User: The target is an ArsA HSP20-like domain-containing protein from Bacillaceae: MENRKKTEQHELRKWLDLLCGESFTCELDEKTFRIDVFETDTHYIIEAEIPNCLKEQLTVLCETNAIIIQIHKEKALWKQRAVPLPFPLQHKQICAYFSDPTLEIHISKAENANNANRYAIIINERN

The starting minibinder is: MRARYATPDGKMILDLALGENNLTVILKYKGKSFRFVRDRYEAEDEEYVTYRFRRFARYLAGELGEDVKDIERIAQPLLEALLEFVRRYVQ

Here is the predicted structure of the unmutated complex.
Amino acid sequence: MENRKKTEQHELRKWLDLLCGESFTCELDEKTFRIDVFETDTHYIIEAEIPNCLKEQLTVLCETNAIIIQIHKEKALWKQRAVPLPFPLQHKQICAYFSDPTLEIHISKAENANNANRYAIIINERN
Amino acid sequence: MRARYATPDGKMILDLALGENNLTVILKYKGKSFRFVRDRYEAEDEEYVTYRFRRFARYLAGELGEDVKDIERIAQPLLEALLEFVRRYVQ
Repeated sequence: MENRKKTEQHELRKWLDLLCGESFTCELDEKTFRIDVFETDTHYIIEAEIPNCLKEQLTVLCETNAIIIQIHKEKALWKQRAVPLPFPLQHKQICAYFSDPTLEIHISKAENANNANRYAIIINERN
Repeated sequence: MRARYATPDGKMILDLALGENNLTVILKYKGKSFRFVRDRYEAEDEEYVTYRFRRFARYLAGELGEDVKDIERIAQPLLEALLEFVRRYVQ
């Protein structure tokens, strides 16, 4: 039990390291917008740096194993980035907040929700 | 390269691991442990590192139910240590 749990935590941490720290990630940041992933005791937090943007220009879509962040300008999709995750999101509570220039997406580690396979997440104002 | 720094009272710990491609930053306080990993080349940007560290403090304060400014004050010596580490080993 503990050895399996340690191994699973190591694989998840390796995945998060790849999302945050490889040169490949830097190339995606140059073509879209920068993202970072934080891990806390209770959440995974995806931060997207989107300066000079209004909340109403942002769409956050939750898919089975990915978060899709879209920025719209002048009624058209301007930039989009998919953030793949190594776990399904169906049972995770997900909240989104925007305060220029940062979009925060908080994914609870707890499995206490029952989400659709694909849906838009309401983006709240960050105080 | 690895380094560990602590606040004077030993209660807040900053663990750093610099690998070939990545800088891993772990902040530990009151039984909470927060982590991010940054591309080594992006870790050269001290303004960005400072910004990210303050985001750590905000999330840590939220999970502890404490004032962000208090956590930032307690963590200030660790931010200074992190920036010195970046100057010495990353740049």

How does it sit on the target?

Reply: All structures and effects described here come from computation, not experiment. The binder's fourth strand lies along a target strand, with binder Arg35 pairing backbones with target Glu39. The binder's second helix covers target Phe38 and offers arginines to the target's acidic Asp36, Glu47 and Glu104. Further along that helix, Glu63 meets the target loop from Thr40 to Thr42.

User: How should the N22T variant be ranked against the start in binding the target?

Reply: About level with it in the predictions, so the start stays. Binder Asn22, on the third strand, only grazes target Gly21. Threonine brushes target Asp17 as well, but neither side chain makes a substantial contact.

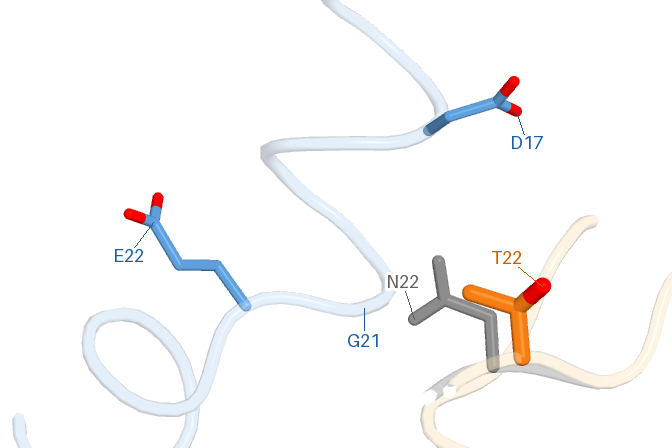
N22T, with the old side chain in gray, the new in orange, and target Asp17, Gly21 and Glu22 in blue. Here and below, any dashes link polar atoms that lie close in one sampled model; only those that persist from model to model count as bonds in the text.

User: Suppose someone swaps in F34V. Is that an upgrade for binding?

Reply: Yes, a large predicted upgrade, and it becomes the running best. On the binder's fourth strand, Phe34 rests against target Thr40, whereas valine meets both Thr40 and Phe38. Valine's compact, branched side chain suits a strand and may let the partners fit more closely. Nearby, binder Arg38 gains a hydrogen bond to the backbone of target Ile35.

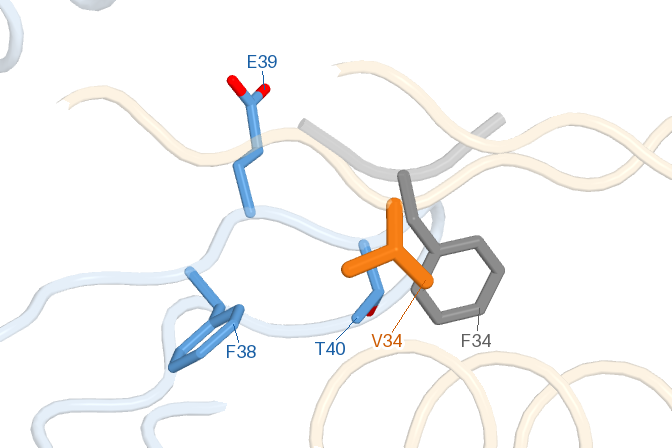
F34V beside target Phe38, Glu39 and Thr40.

User: Explain what E42A does to binding.

Reply: It leaves predicted binding essentially unchanged and is not kept. Glu42, in the binder's first helix, forms a salt bridge with target Arg34 but also lies near the negative target Asp29. Alanine gives up attraction and repulsion together, and these may cancel.

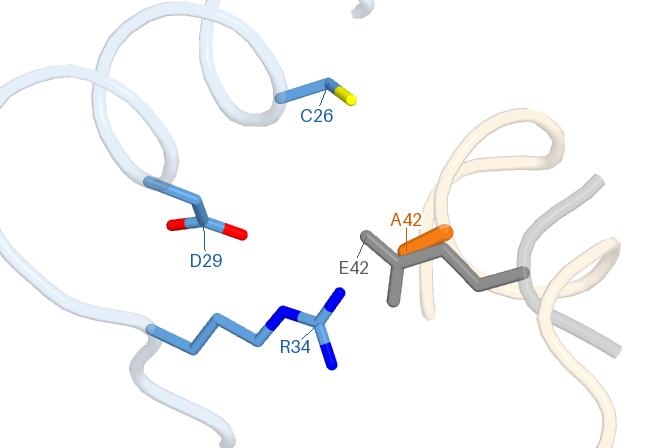
E42A beside target Cys26, Asp29 and Arg34.

User: Characterise the effect of R38D on binding.

Reply: Neutral as modelled, so Arg38 stays. This binder strand residue has salt bridges to target Asp29 and Asp36, plus its bond to Ile35, while aspartate holds no lasting contact. New contacts elsewhere, including binder Tyr51 with target Glu49, might compensate, but they do not clearly explain why the loss costs so little.

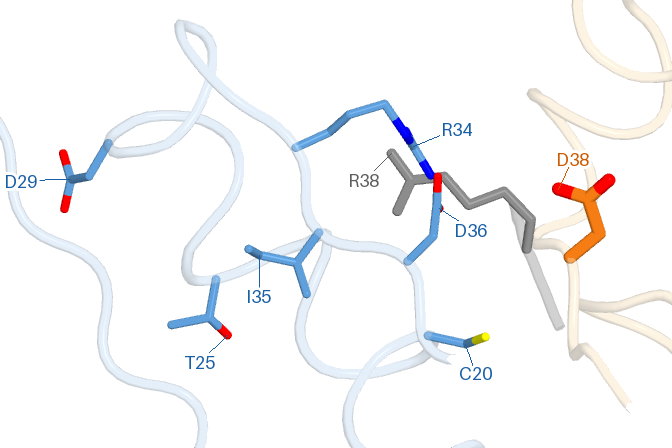
R38D with target Asp29, Arg34, Ile35 and Asp36.

User: Where does E63D rank against the running best?

Reply: Below it in predicted binding, so it is dropped. Binder Glu63 lies against the target loop and hydrogen bonds to its Thr40 and Thr42. Aspartate keeps the charge and those bonds but, being one carbon shorter, loses the packing. That suggests reach matters here.

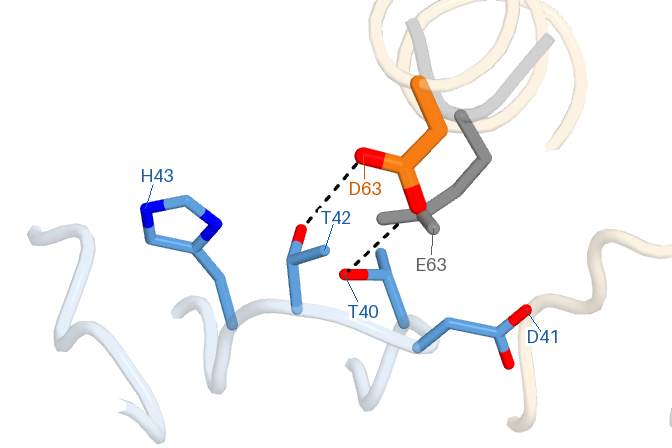
E63D beside target Thr40, Asp41 and Thr42.

User: Would swapping in R58K be an upgrade?

Reply: Yes, a computed upgrade, and it joins F34V in the running best. At this second-helix position, lysine keeps arginine's salt bridge to target Glu104 and no longer sits close to the positive target Arg126. Salt bridges also appear from binder Arg35 to target Glu39 and from binder Glu44 to target Arg34. Reduced repulsion is one possible reason for the gain.

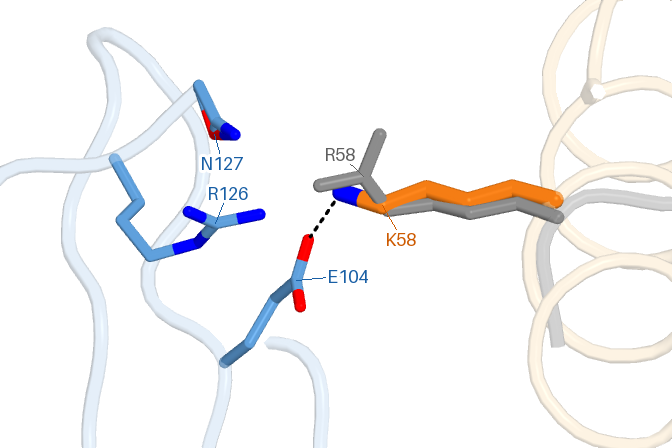
R58K with target Glu104, Arg126 and Asn127.

User: What does R52A+F56Y+E63D do to binding?

Reply: It greatly impairs predicted binding, and the set is discarded. All three edits lie in the binder's second helix. Ala52 loses arginine's salt bridge to target Asp36 and scarcely reaches target Phe38. Tyr56 leans on Phe38 as phenylalanine does, while Asp63 loses the hydrogen bonds to target Thr40 and Thr42. The helix probably loosens at separate points, though this trial cannot divide the blame.

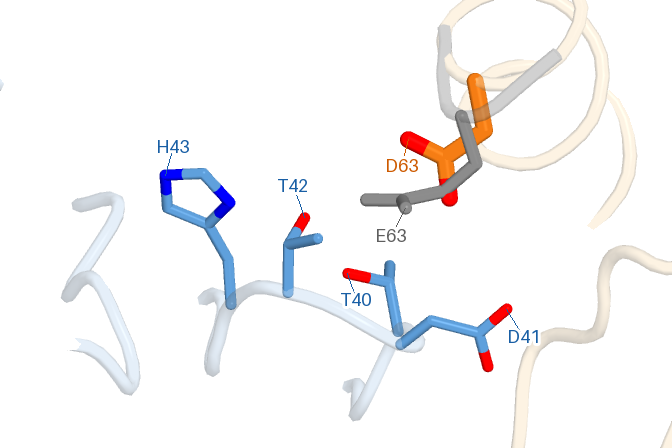
The E63D edit of this set, near target Thr40, Asp41 and Thr42.

User: How would you characterise D39S?

Reply: Neutral: modelled binding is about the same, and the edit is left out. Asp39, on the binder's fourth strand, only skims target Gly21. With serine, the backbone hydrogen bonds to that of target Cys20, yet the added bond brings no evident benefit. Binder Lys58 is also back near target Arg126, so relief from that repulsion seems unreliable.

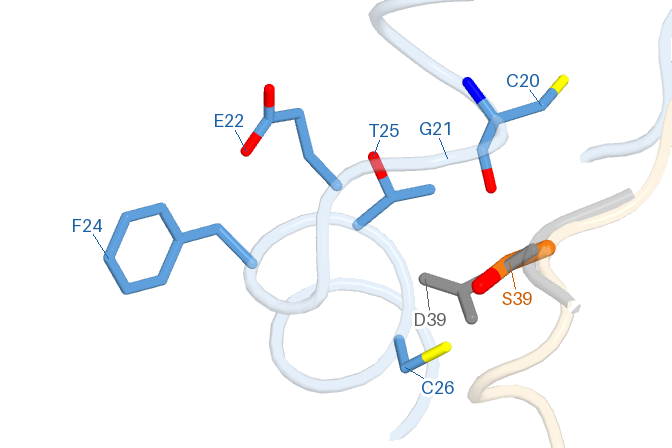
D39S near target Cys20, Gly21 and Cys26.

User: How should E42R be ranked against the running best?

Reply: Level with it in the predictions, so the running best keeps glutamate. Binder Glu42 pairs with target Arg34 and faces a like charge in target Asp29. Arginine reverses the arrangement, and both side chains touch target Cys26. With opposite charges so close together on the target, either choice seems to bring a partner and a penalty.

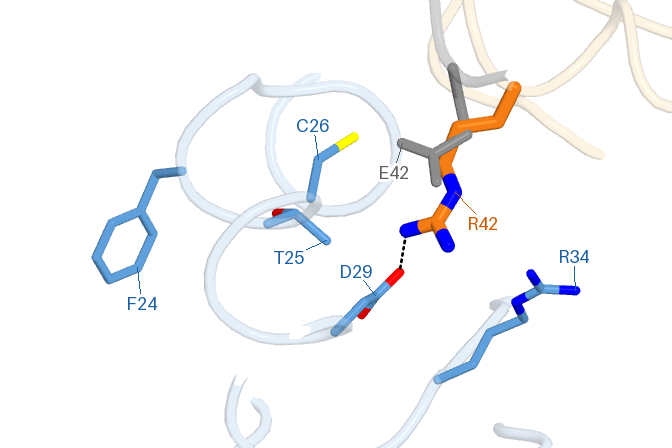
E42R with target Cys26, Asp29 and Arg34.

User: Suppose E63N goes in. Is that an upgrade?

Reply: No, it is a large predicted downgrade, and binder Glu63 stays. Asparagine hydrogen bonds to target Asp41 but gives up both the bonds and the packing with target Thr40 and Thr42. Removing a negative charge beside Asp41 might look helpful, yet it apparently cannot make up for losing hold of the threonines. Like aspartate, asparagine may simply be too short.

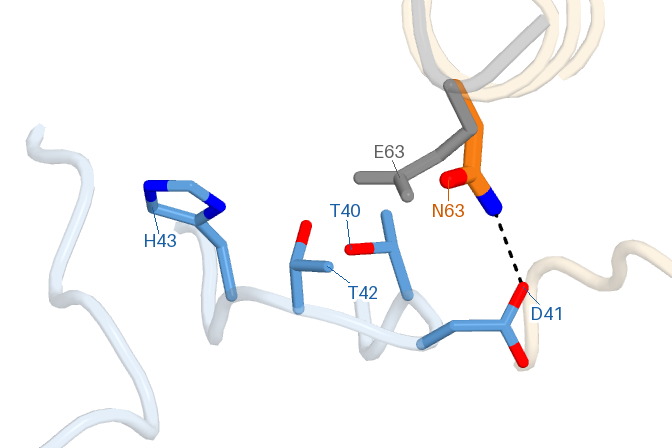
E63N beside target Thr40, Asp41 and Thr42.

User: Explain what Y48F does to binding.

Reply: It leaves modelled binding about where it is, and tyrosine stays. Tyr48, in the binder's second helix, lies against target Arg34 and hydrogen bonds to it. Phenylalanine lacks the hydroxyl and keeps no stable contact, which suggests that this interaction contributes little.

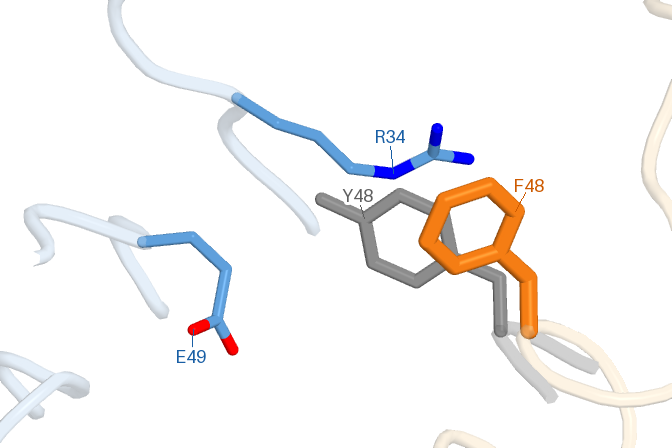
Y48F near target Arg34 and Glu49.

User: Characterise the effect of E63D alone, now that the binder carries Lys58.

Reply: Unfavourable: computed binding suffers, and the edit is again rejected. The shorter side chain only grazes the target loop, losing glutamate's hydrogen bonds to Thr40 and Thr42. The drop is milder than with R52A+F56Y+E63D on the same background, so one or both of those other edits probably add harm.

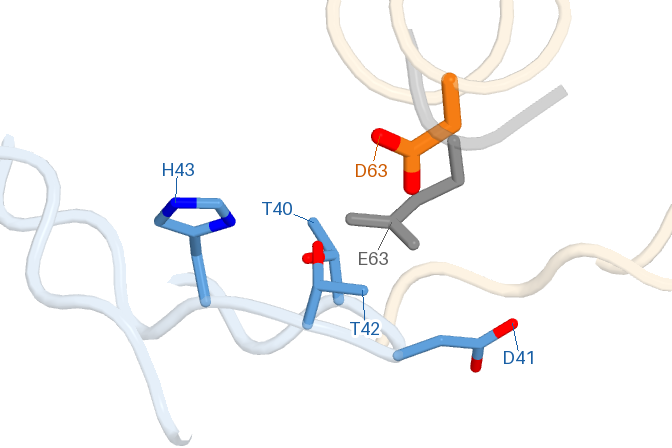
E63D with target Thr40, Asp41, Thr42 and His43.

User: Where does E44D+R55D+K58I rank against the running best?

Reply: Far below it in the predictions, and the set is dropped. The variant cannot be placed reliably on the target, so only the old contacts offer clues. Glu44, in the binder's first helix, pairs with target Arg34. In the second helix, Arg55 rests on target Phe38 and forms salt bridges with target Glu47 and Glu104, while binder Lys58 also pairs with Glu104. Removing both positive charges and pointing an aspartate at this acidic patch is a plausible cause, although no edit is tested alone.

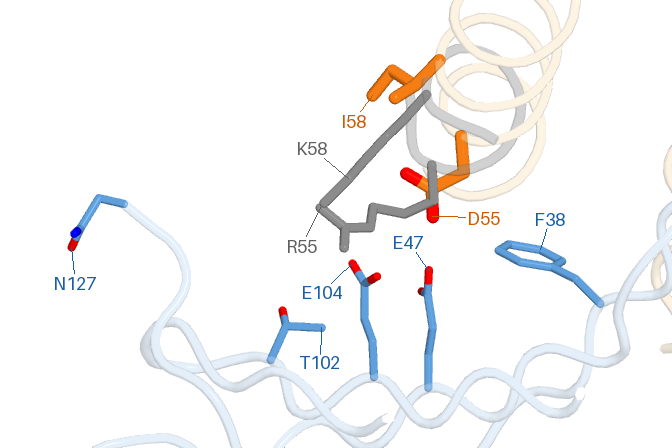
R55D and K58I near target Phe38, Glu47 and Glu104.

User: Suppose someone swaps in E42R+R52I+G62E. Is that an upgrade?

Reply: Yes, an expected upgrade, and all three edits enter the running best. Binder Arg42 forms a salt bridge with target Asp29. In the binder's second helix, Ile52 gives up the salt bridge to target Asp36 but fits against Asp36 and Phe38, with no positive charge to repel target Arg34. Binder Glu62 reaches target Arg126 for a salt bridge where glycine has no lasting contact. Since E42R alone is neutral, the gain probably involves one or both of the other edits, but their shares are unknown.

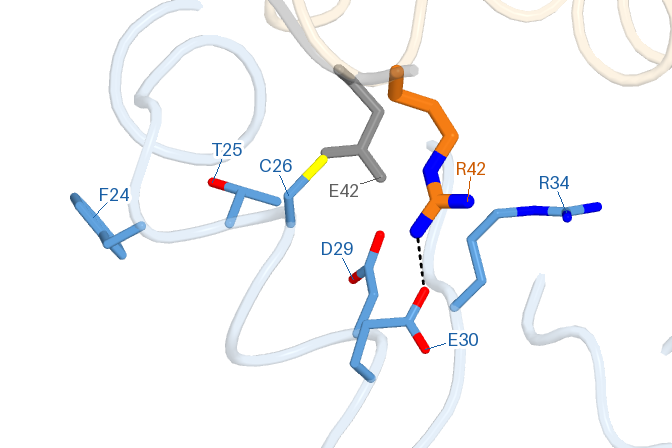
The E42R edit of this set, with target Cys26, Asp29 and Arg34.

User: What does K32R+D39Y+R55N do to binding?

Reply: It impairs predicted binding, so none of these edits is kept. On the binder's fourth strand, Arg32 only brushes the target loop, much as lysine does. Binder Tyr39 lies against target Gly21 and Glu22 but lacks the backbone bond to target Cys20 that Asp39 makes in the running best. Binder Asn55 still touches target Phe38, yet trades salt bridges with target Glu47 and Glu104 for a hydrogen bond to Glu47. Weaker pairing with the acidic patch is a reasonable suspect, though the trial does not isolate it.

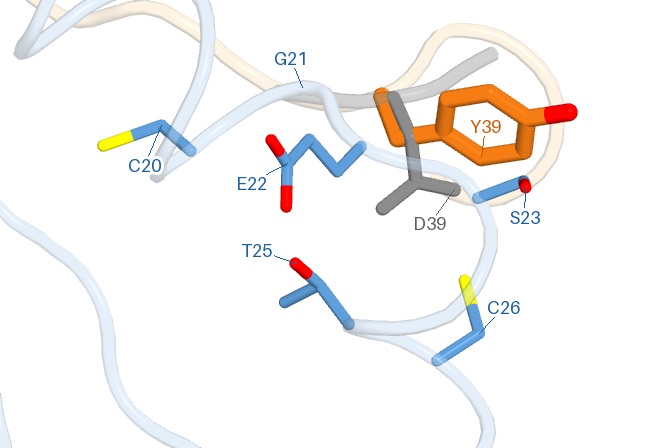
The D39Y edit of this set, near target Cys20, Gly21 and Glu22.

User: Characterise the effect of R38E on binding.

Reply: Unfavourable: modelled binding suffers, and binder Arg38 stays. Glutamate loses the salt bridges to target Asp29 and Asp36 and the bond to the backbone of target Ile35, and it puts a negative charge next to Asp36. R38D loses the same contacts at no clear cost, so the harm may come from the longer glutamate reaching close enough to be repelled. The two edits are made on different backgrounds, which could also matter.

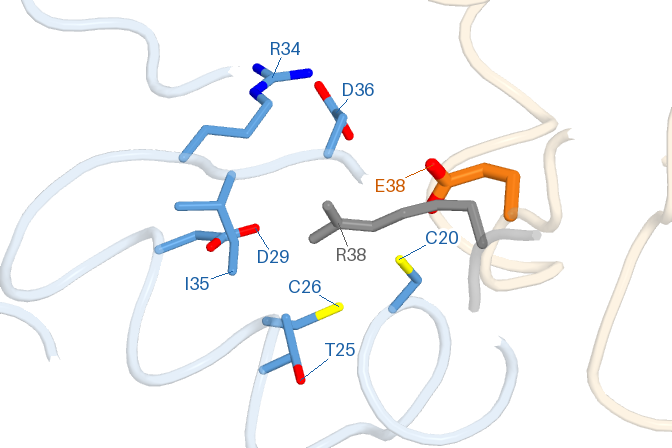
R38E with target Asp29, Arg34, Ile35 and Asp36.

User: Which design comes out best overall?

Reply: The one carrying F34V+E42R+R52I+R58K+G62E. It ranks far above the start in predicted binding, and its interface is modelled with confidence.

Its sequence is: MRARYATPDGKMILDLALGENNLTVILKYKGKSVRFVRDRYRAEDEEYVTYIFRRFAKYLAEELGEDVKDIERIAQPLLEALLEFVRRYVQ

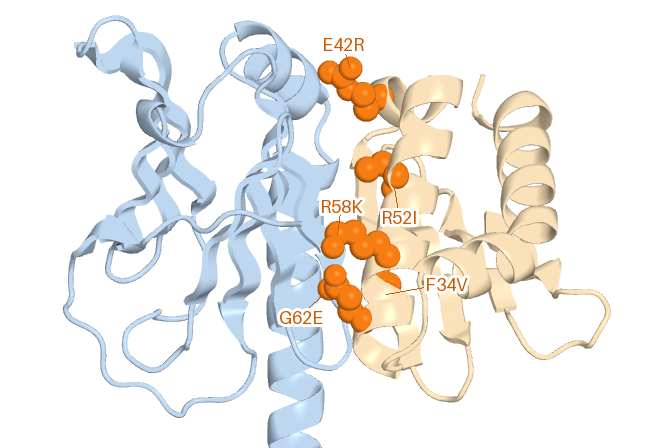
The whole final complex, with the target in pale blue, the binder in pale orange and the side chains that differ from the start as orange spheres.

User: What does this target want from a binder?

Reply: The predictions favour a strand that pairs with the target's backbone at Glu39, together with close packing around target Phe38. Binder Val34, Phe36, Ile52, Phe56 and Tyr59 supply that packing, and the clearest single gain comes from compact valine in place of phenylalanine at position 34.

They also favour positive side chains at binder positions 55 and 58, facing target Glu47 and Glu104, with lysine preferred to arginine at 58. Position 63 does best with glutamate, which is long enough to both lie against and hydrogen bond to target Thr40 and Thr42. Ile52 and a Glu62 facing target Arg126 are supported only as part of a set with Arg42.

The things to avoid in the binder are aspartate or asparagine at 63, glutamate at 38, and probably any loss of positive charge at 55. The single edits tried at positions 22, 39, 42 and 48 change predicted binding little, so those sites appear more forgiving.